User: The target is an archaeal AtuA-like ferredoxin-fold domain-containing protein, possibly just one domain of it.

Target sequence: MDNISIKLSELVHGRSGDKGDKINIALICHKRQWLPLLESVITPELLAKWFKGWSEGPFEVFPVCGVGAVNCLIHNVLQGGGTVSKRIDAQGKAVGQVLLGVEIAIDSKLAKRVGFDPSLL

Starting minibinder: MLIVTIQYSKKKGLYFVELVDEDIGEPPIELWLTKEDVPELKELLRNTLDPSGDDVKFIFDDKEIN

In silico complex, binder last:
């Protein structure tokens, strides 16, 4: 298995926000053809790992194929009750920025197939 | 603020869409979208960001491009 490590921001731009006890994350590929690579990485299982301790799920990933994006929905976030709504709103927006700096493992063969070359960054 | 500029190219029959994020130091994203794709982008961003809270702004530029 030939995995390489990249920062998420090399594949996508990301924005996030929250409403109530949920966080939405929009991850938009810099190039639409990279969507299969992004889908291979951004899975409910990865989201569960990322949000361990903050949410027990469910975690959903919805491709937006025409745009080249995935929409991620994180349910039942621990600080998502109504009593902390102002704090959650700020935290929800920050999630997208934090995730752009996270290292992810990608399949080098799939990267080549979709034309993603991290050496060109 | 995420600035989304949408311009139509009659030559290509597609919308050129540029996403510029003033709050995050990432390069702009450039997309060529069909007329059916544009509403999907709008829905994605509206489900994620609050347009009334100055998180995202959509600019539809009437000027045609090549």
């Amino acid at each position: 298995m030939d995995n390489i490590s990249i920062k998420l921001s090399e594949l996508v731009h990301g924005r996030s926000g929250d409403k109530g006890d949920k966080i939405n994350i929009a991850l938009i590929c810099h190039k639409r053809q990279w969507l299969p690579l992004l889908e291979s990485v951004i899975t409910p299982e990865l989201l569960a790992k990322w949000f361990k301790g903050w949410s027990e799920g469910p975690f959903e990933v919805f491709p937006v194929c025409g745009v080249g994006a995935v929409n991620c929905l994180i349910h039942n976030v621990l600080q998502g009750g109504g009593t902390v709504s102002k704090r959650i709103d700020a935290q929800g927006k920050a999630v997208g920025q934090v995730l752009l700096g996270v290292e992810i493992a990608i399949d080098s063969k799939l990267a080549k197939r979709v034309g993603f070359d991290p050496s060109l960054l | 603020m995420l600035i989304v500029t949408i311009q139509y190219s009659k030559k290509k029959g597609l919308y050129f869409v540029e996403l510029v994020d003033e709050d995050i130091g990432e390069p702009p994203i450039e997309l060529w979208l069909t007329k059916e794709d544009v509403p999907e982008l709008k829905e994605l961003l509206r489900n994620t960001l609050d347009p009334s809270g100055d998180d995202v702004k959509f600019i539809f530029d009437d000027k045609e491009i090549n």

All structures and outcomes here come from computational predictions, not from measurements.

What does p.Asp21Trp/p.Asp23Glu do to the binder?

Expert: It is predicted to impair binding greatly. Both binder aspartates originally form salt bridges with target Arg15, and Asp21 also hydrogen-bonds to and rests against target His13. The variant has no reliable placement on the target. Tryptophan removes one charge and glutamate shifts the other, so either could upset this polar cluster.

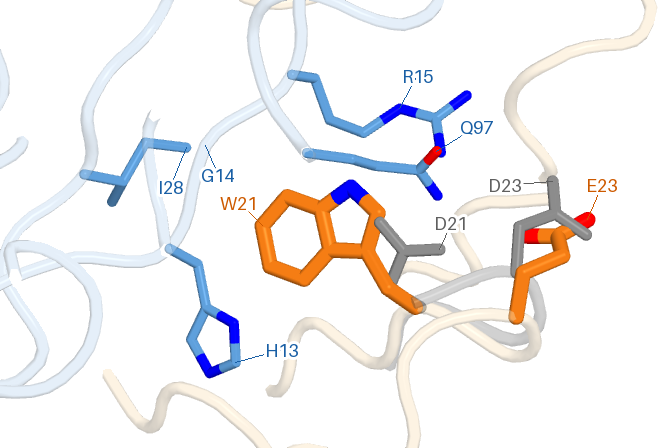
Binder p.Asp21Trp/p.Asp23Glu near target His13 and Arg15, with old side chains gray, new ones orange and target residues blue. Dashes in these pictures mark polar contacts in a single prediction; a bond that most other predictions lack is treated as absent in the text.

User: How does p.Leu31Gln/p.Leu45Glu compare with the starting design?

Expert: The predicted loss is large. Binder Leu31, on the third strand, only grazes target Val67, as helical Leu45 does target Ile28, and the variant's binding mode is uncertain. Such light contacts explain little, though polar replacements might disturb the binder's own hydrophobic packing.

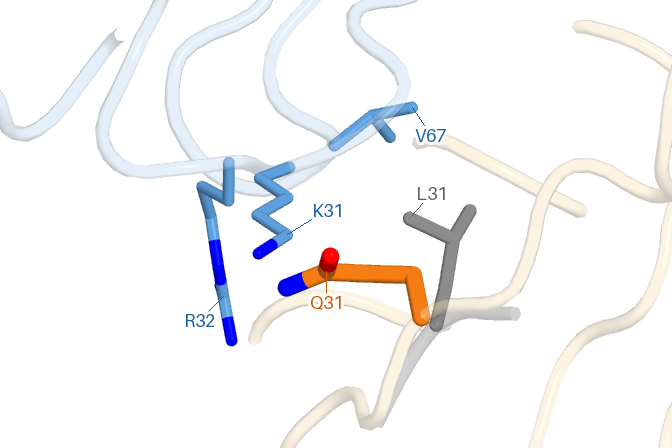
Binder p.Leu31Gln, overlaid on the earlier design's pose, with target Lys31, Arg32 and Val67.

User: What about p.Met1Gln/p.Glu26Leu?

Expert: The modelled interaction gets weaker. Binder position 1 hardly reaches target Arg15 either way. In a binder loop, Leu26 keeps glutamate's contact with target His13 and adds target Ser9. Elsewhere, binder Asp55 gains a salt bridge to target Arg15, while binder Thr48 loses its packing against target Ala26. These mixed changes give no clear explanation.

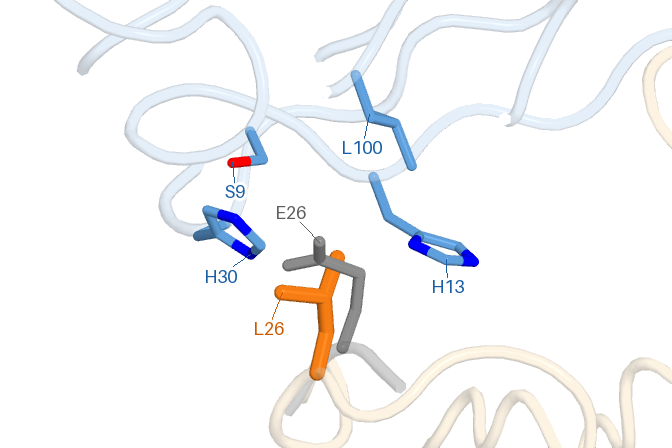
Binder p.Glu26Leu beside target Ser9, His13, His30 and Leu100.

User: And p.Ile24Trp/p.Leu44Tyr?

Expert: This pair brings a large predicted loss. Binder Ile24 starts against target His13, Gln97 and Leu100, and binder Leu44 against target Ala26, Ile28 and Asn71. With aromatic rings at both positions, the complex cannot be modelled confidently. One or both sites may lack room for the added bulk.

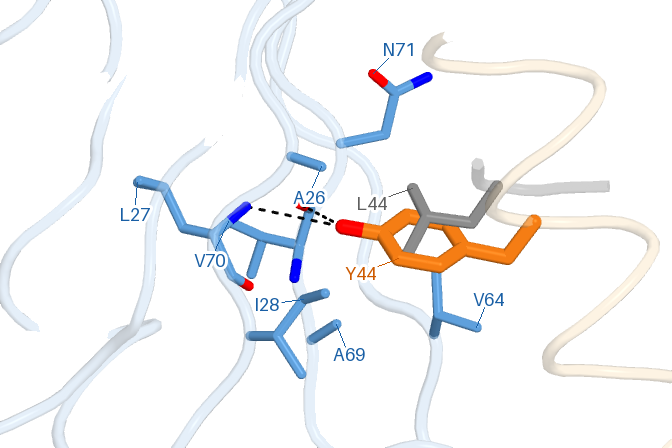
Binder p.Leu44Tyr among target Ala26, Ile28, Val64 and Asn71.

User: What happens with p.Leu33Phe/p.Asn47Val?

Expert: The modelled interaction becomes much weaker. Binder Leu33 lies at the fringe of the target's Gly66 and Val67 loop, and binder Asn47 just reaches target Asn24. The variant gives no dependable arrangement, so it is unclear whether the added ring or the lost amide is responsible.

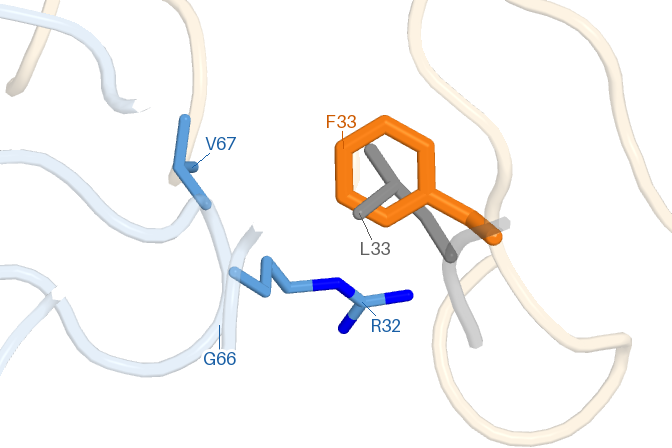
Binder p.Leu33Phe near target Arg32, Gly66 and Val67.

User: How does p.Asp21Glu/p.Glu40Met fare?

Expert: It is predicted to impair binding severely, and its contacts are too uncertain to read. Glutamate keeps binder Asp21's charge but adds a carbon, which may spoil the geometry toward target His13 and Arg15. Binder Glu40 only skims target Val64, Gly66 and Val67, but its mutation could contribute too.

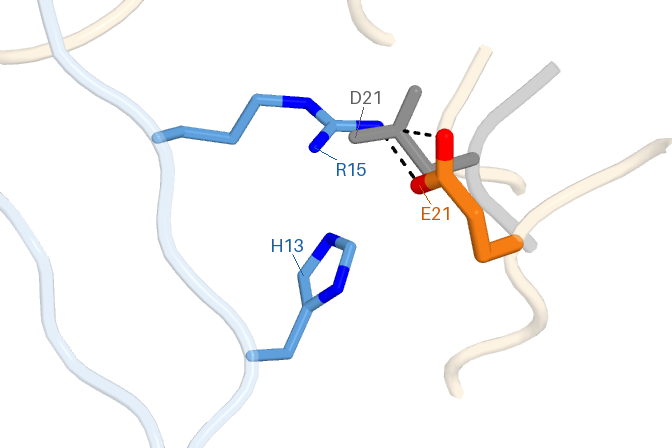
Binder p.Asp21Glu with target His13 and Arg15.

User: What does p.Leu31Arg/p.Thr48Val do?

Expert: It is predicted to improve binding, and replaces the starting sequence as the best design so far. Where leucine merely brushes target Val67, binder Arg31 hydrogen-bonds to the backbone of target Cys29, His30 and Val67 and leans on target Arg32. Arginine's long reach and multiple donors suit exposed backbone carbonyls.

On the binder helix, Val48 gives up threonine's backbone-to-backbone hydrogen bond with target Gly17. It keeps contact with target Ser16, Asn24 and Ala26 and adds Arg15 and Ile25, suggesting that a methyl fits here better than a hydroxyl. Binder Asn47 also settles against target Asn24. Either mutation, or both, could supply the gain.

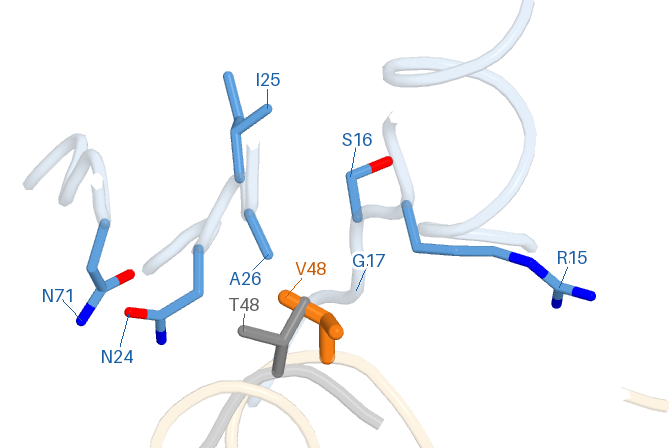
Binder p.Thr48Val with target Arg15, Ser16, Gly17, Asn24, Ile25 and Ala26.

User: With those carried forward, what about p.Asp37Tyr/p.Leu41Met?

Expert: A large predicted loss follows. Binder Asp37 and Leu41 sit on the helix against target Gly66 and Val67, respectively, and the variant has no trustworthy placement. This target loop may not accommodate a bulky ring, or may prefer branched leucine to flexible methionine.

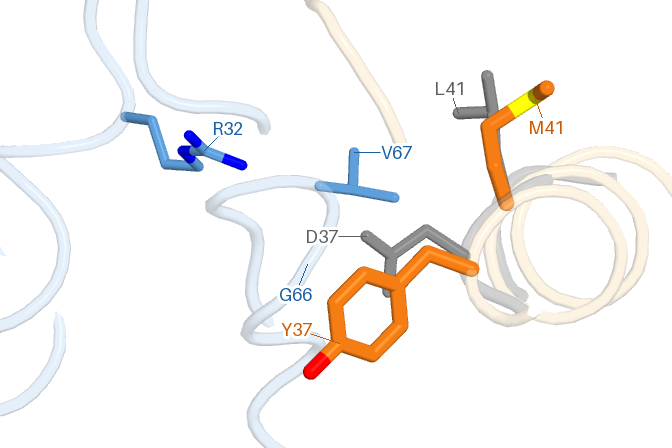
Binder p.Asp37Tyr/p.Leu41Met beside target Arg32, Gly66 and Val67.

User: And the trial with p.Glu40Trp/p.Val48Leu?

Expert: The modelled interaction weakens sharply. Binder Leu48 retains target Arg15, Ser16 and Ala26 but loses valine's contacts with target Asn24 and Ile25. Binder Trp40, like the glutamate, stays marginal near target Val64, adding only a faint touch on Val67. Position 48 may need a compact, beta-branched side chain, although tryptophan's effect is not separated out.

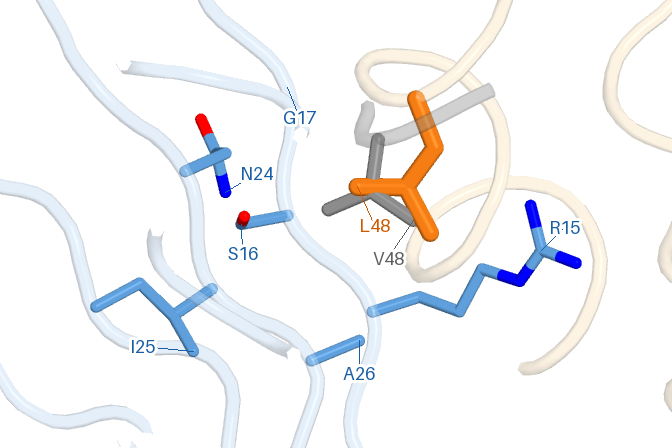
Binder p.Val48Leu among target Arg15, Ser16, Asn24, Ile25 and Ala26.

User: What comes of p.Ile24Val/p.Glu26Ile?

Expert: This is a predicted gain, so both mutations join the best design so far. Binder Val24 preserves isoleucine's contact with target His13 using a smaller side chain. Binder Glu26 by now only skirts target Ser9, His13 and His30, whereas Ile26 rests against His13. Two beta-branched hydrophobic residues may help this loop cover the histidine ring, but their separate contributions are unknown.

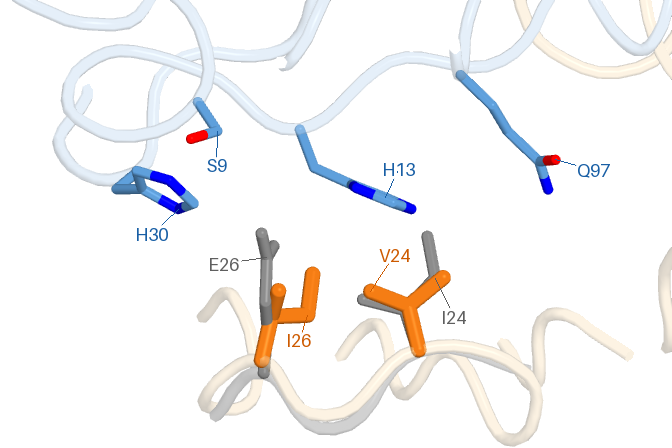
Binder p.Ile24Val/p.Glu26Ile near target Ser9, His13, His30 and Gln97.

User: What about p.Arg31Leu/p.Leu41Phe?

Expert: Together they are predicted to impair binding greatly. Returning binder position 31 to leucine removes the hydrogen bonds to the backbone of target Cys29, His30 and Val67 and the contact with target Arg32, leaving a glancing touch on Val67. Binder Phe41 meets target Val67 as leucine does. The missing hydrogen bonds are the likelier cause, since leucine's side chain has no donors.

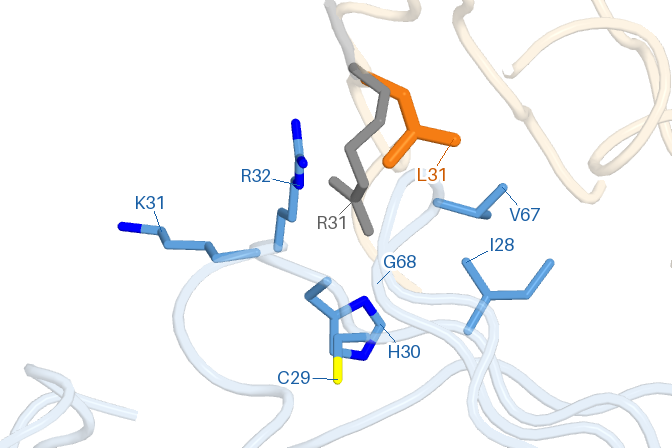
Binder p.Arg31Leu with target Cys29, His30, Arg32 and Val67.

User: How does p.Leu2Phe/p.Leu44Phe turn out?

Expert: It gives a large predicted loss. Binder Phe2 firms up a marginal contact with target Arg15, and binder Phe44 adds target Val64 and Ala69 to leucine's partners. Binder Asp21 and Glu40 also gain packing. However, binder Asn47 loses its packing against target Asn24, and binder Val48 loses target Arg15 and Ile25. The rings may gain local contact at the expense of the helix's fit farther along.

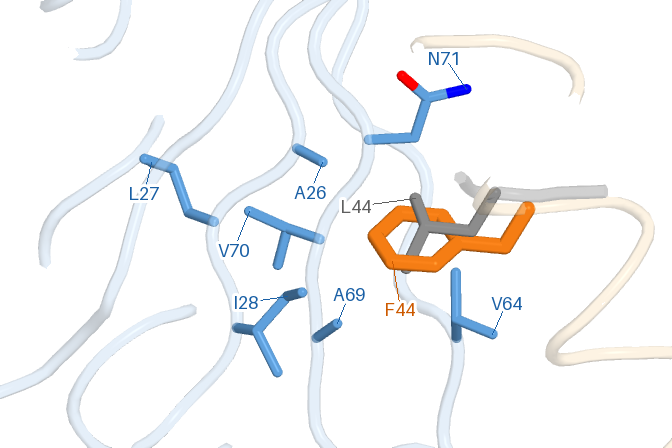
Binder p.Leu44Phe among target Ala26, Ile28, Val64, Ala69 and Asn71.

User: What is the effect of p.Leu19Ile/p.Arg46Tyr/p.Leu49Phe?

Expert: The modelled interaction gets stronger, and all three mutations are carried forward. Binder Phe49 lies against target Arg15, which leucine scarcely reaches; aromatic rings pair well with arginine's flat, charged group. Binder Tyr46 makes a backbone hydrogen bond to target Lys19, where Arg46 has no lasting contact, and binder Asn47 gains one to target Asn24. These backbone bonds may reflect a subtly reseated helix. Binder position 19 remains peripheral to target Ile28. No single mutation can take the credit.

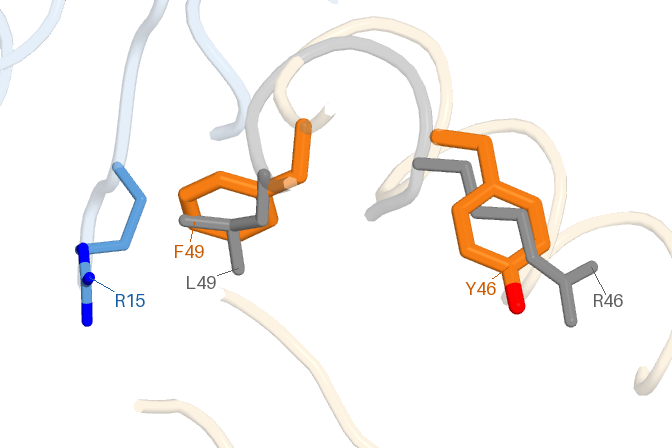
Binder p.Arg46Tyr/p.Leu49Phe, shown with target Arg15.

User: And p.Arg31Lys/p.Asn47Leu?

Expert: That pair is predicted to impair binding. Binder Lys31 still bonds to the backbone of target Cys29 and Val67 and rests on Val67, but loses the bond to target His30 and the packing against target Lys31 and Arg32. A single amine probably cannot span what arginine does. Binder Leu47 stays against target Asn24 without the backbone hydrogen bond, and binder Ile29 and Leu44 lose their packing against target Ile28. Both mutations may contribute.

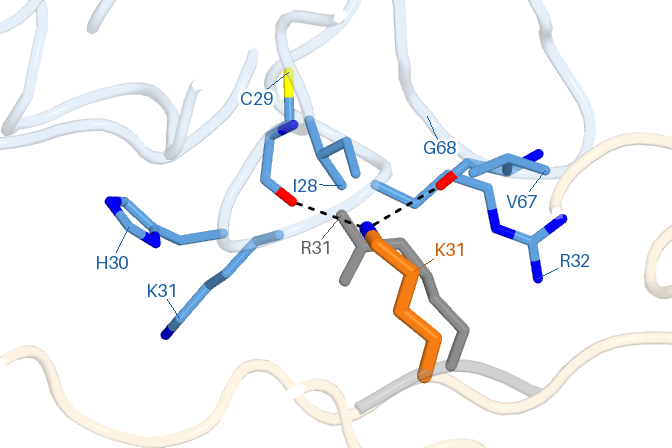
Binder p.Arg31Lys beside target Cys29, His30, Lys31, Arg32 and Val67.

User: What does p.Arg31Phe/p.Leu45Met/p.Tyr46Trp give?

Expert: The predicted loss is large. Binder Phe31 contacts target Val67 but cannot supply arginine's hydrogen bonds. Binder Trp46 loses the backbone bond to target Lys19, while binder Met45, like leucine, hardly meets target Ile28. Binder Leu33 gains packing against target Gly66, but binder Asn47 loses it against target Asn24. The new hydrophobic contact apparently does not make up for the lost polar bonds.

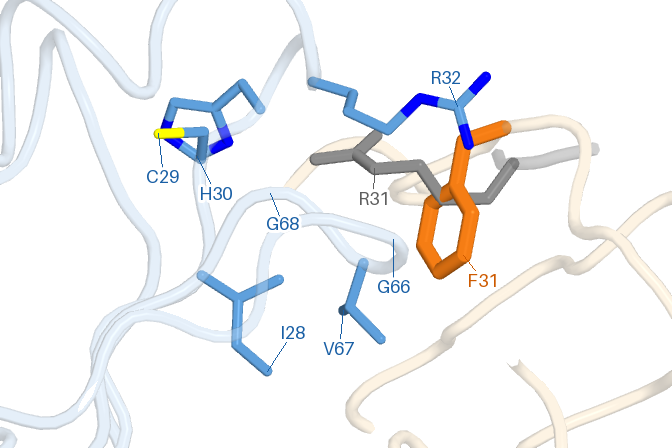
Binder p.Arg31Phe near target Cys29, His30, Arg32 and Val67.

User: What happens with p.Leu41Gln/p.Leu44Phe?

Expert: These are predicted to impair binding severely. On the binder helix, Leu41 normally rests on target Val67 and Leu44 on target Ala26, Ile28 and Asn71, but the variant cannot be placed with any certainty. Polar glutamine is probably a poor partner for valine. Every trial with a ring at position 44 gives a large predicted loss, though always alongside another mutation.

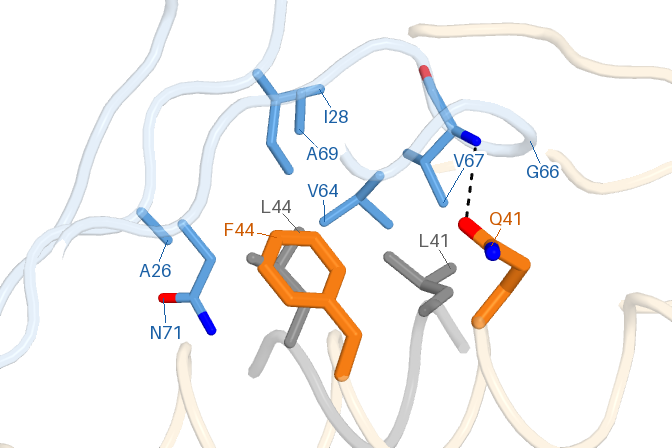
Binder p.Leu41Gln/p.Leu44Phe with target Ala26, Ile28, Val67 and Asn71.

User: How about p.Ile26Phe/p.Phe49Tyr?

Expert: The modelled interaction gets much weaker. Binder Phe26 only brushes target His13, where isoleucine sits closely. Binder Tyr49 still meets target Arg15, but binder Asp23 loses its salt bridge to that arginine. The backbone bonds from binder Tyr46 and Asn47 to target Lys19 and Asn24 also vanish. Either the ring at 26 or the hydroxyl at 49 might shift the binder enough to break them.

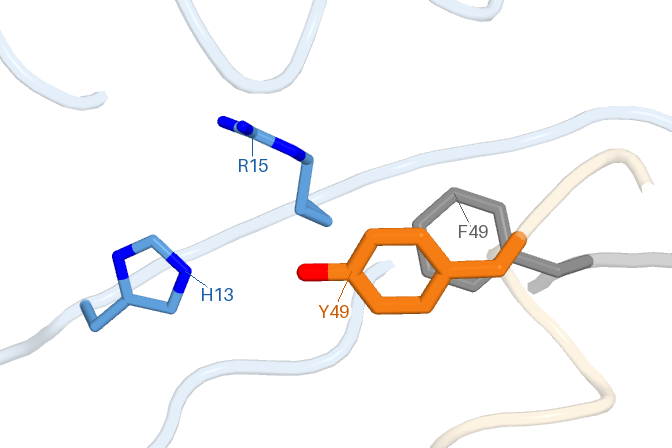
Binder p.Phe49Tyr near target His13 and Arg15.

User: Which design is best overall?

Expert: It carries p.Leu19Ile/p.Ile24Val/p.Glu26Ile/p.Leu31Arg/p.Arg46Tyr/p.Thr48Val/p.Leu49Phe, with a confidently modelled interface and a large predicted gain over the start.

Final sequence: MLIVTIQYSKKKGLYFVEIVDEDVGIPPIERWLTKEDVPELKELLYNVFDPSGDDVKFIFDDKEIN

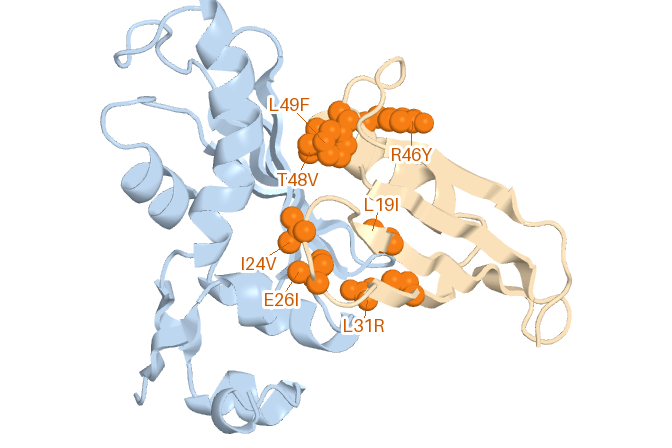
The whole final complex, with the target pale blue, the binder pale orange and side chains that differ from the start as orange spheres.

User: What does this target want from a binder?

Expert: The predictions favor two polar anchors with closely fitted hydrophobic residues around them. At one, binder Asp21 and Asp23 form salt bridges with target Arg15, while binder Phe49 lies against it. Asp21 also hydrogen-bonds to target His13, which the beta-branched binder Val24 and Ile26 cover. At the other, binder Arg31 bonds to the backbone of target Cys29, His30 and Val67, a set that lysine only partly reproduces.

Along the binder helix, the predictions favor leucine at 41 against target Val67, leucine at 44 against target Ala26, Ile28 and Asn71, and a compact valine at 48. The backbones of binder Tyr46 and Asn47 add hydrogen bonds to target Lys19 and Asn24.

They disfavor replacing the anchoring aspartates or arginine, putting aromatic rings at binder positions 24, 26, 37 or 44, enlarging position 48, and making 41 or 45 polar. Because every trial combines mutations, these preferences for individual positions remain inferences.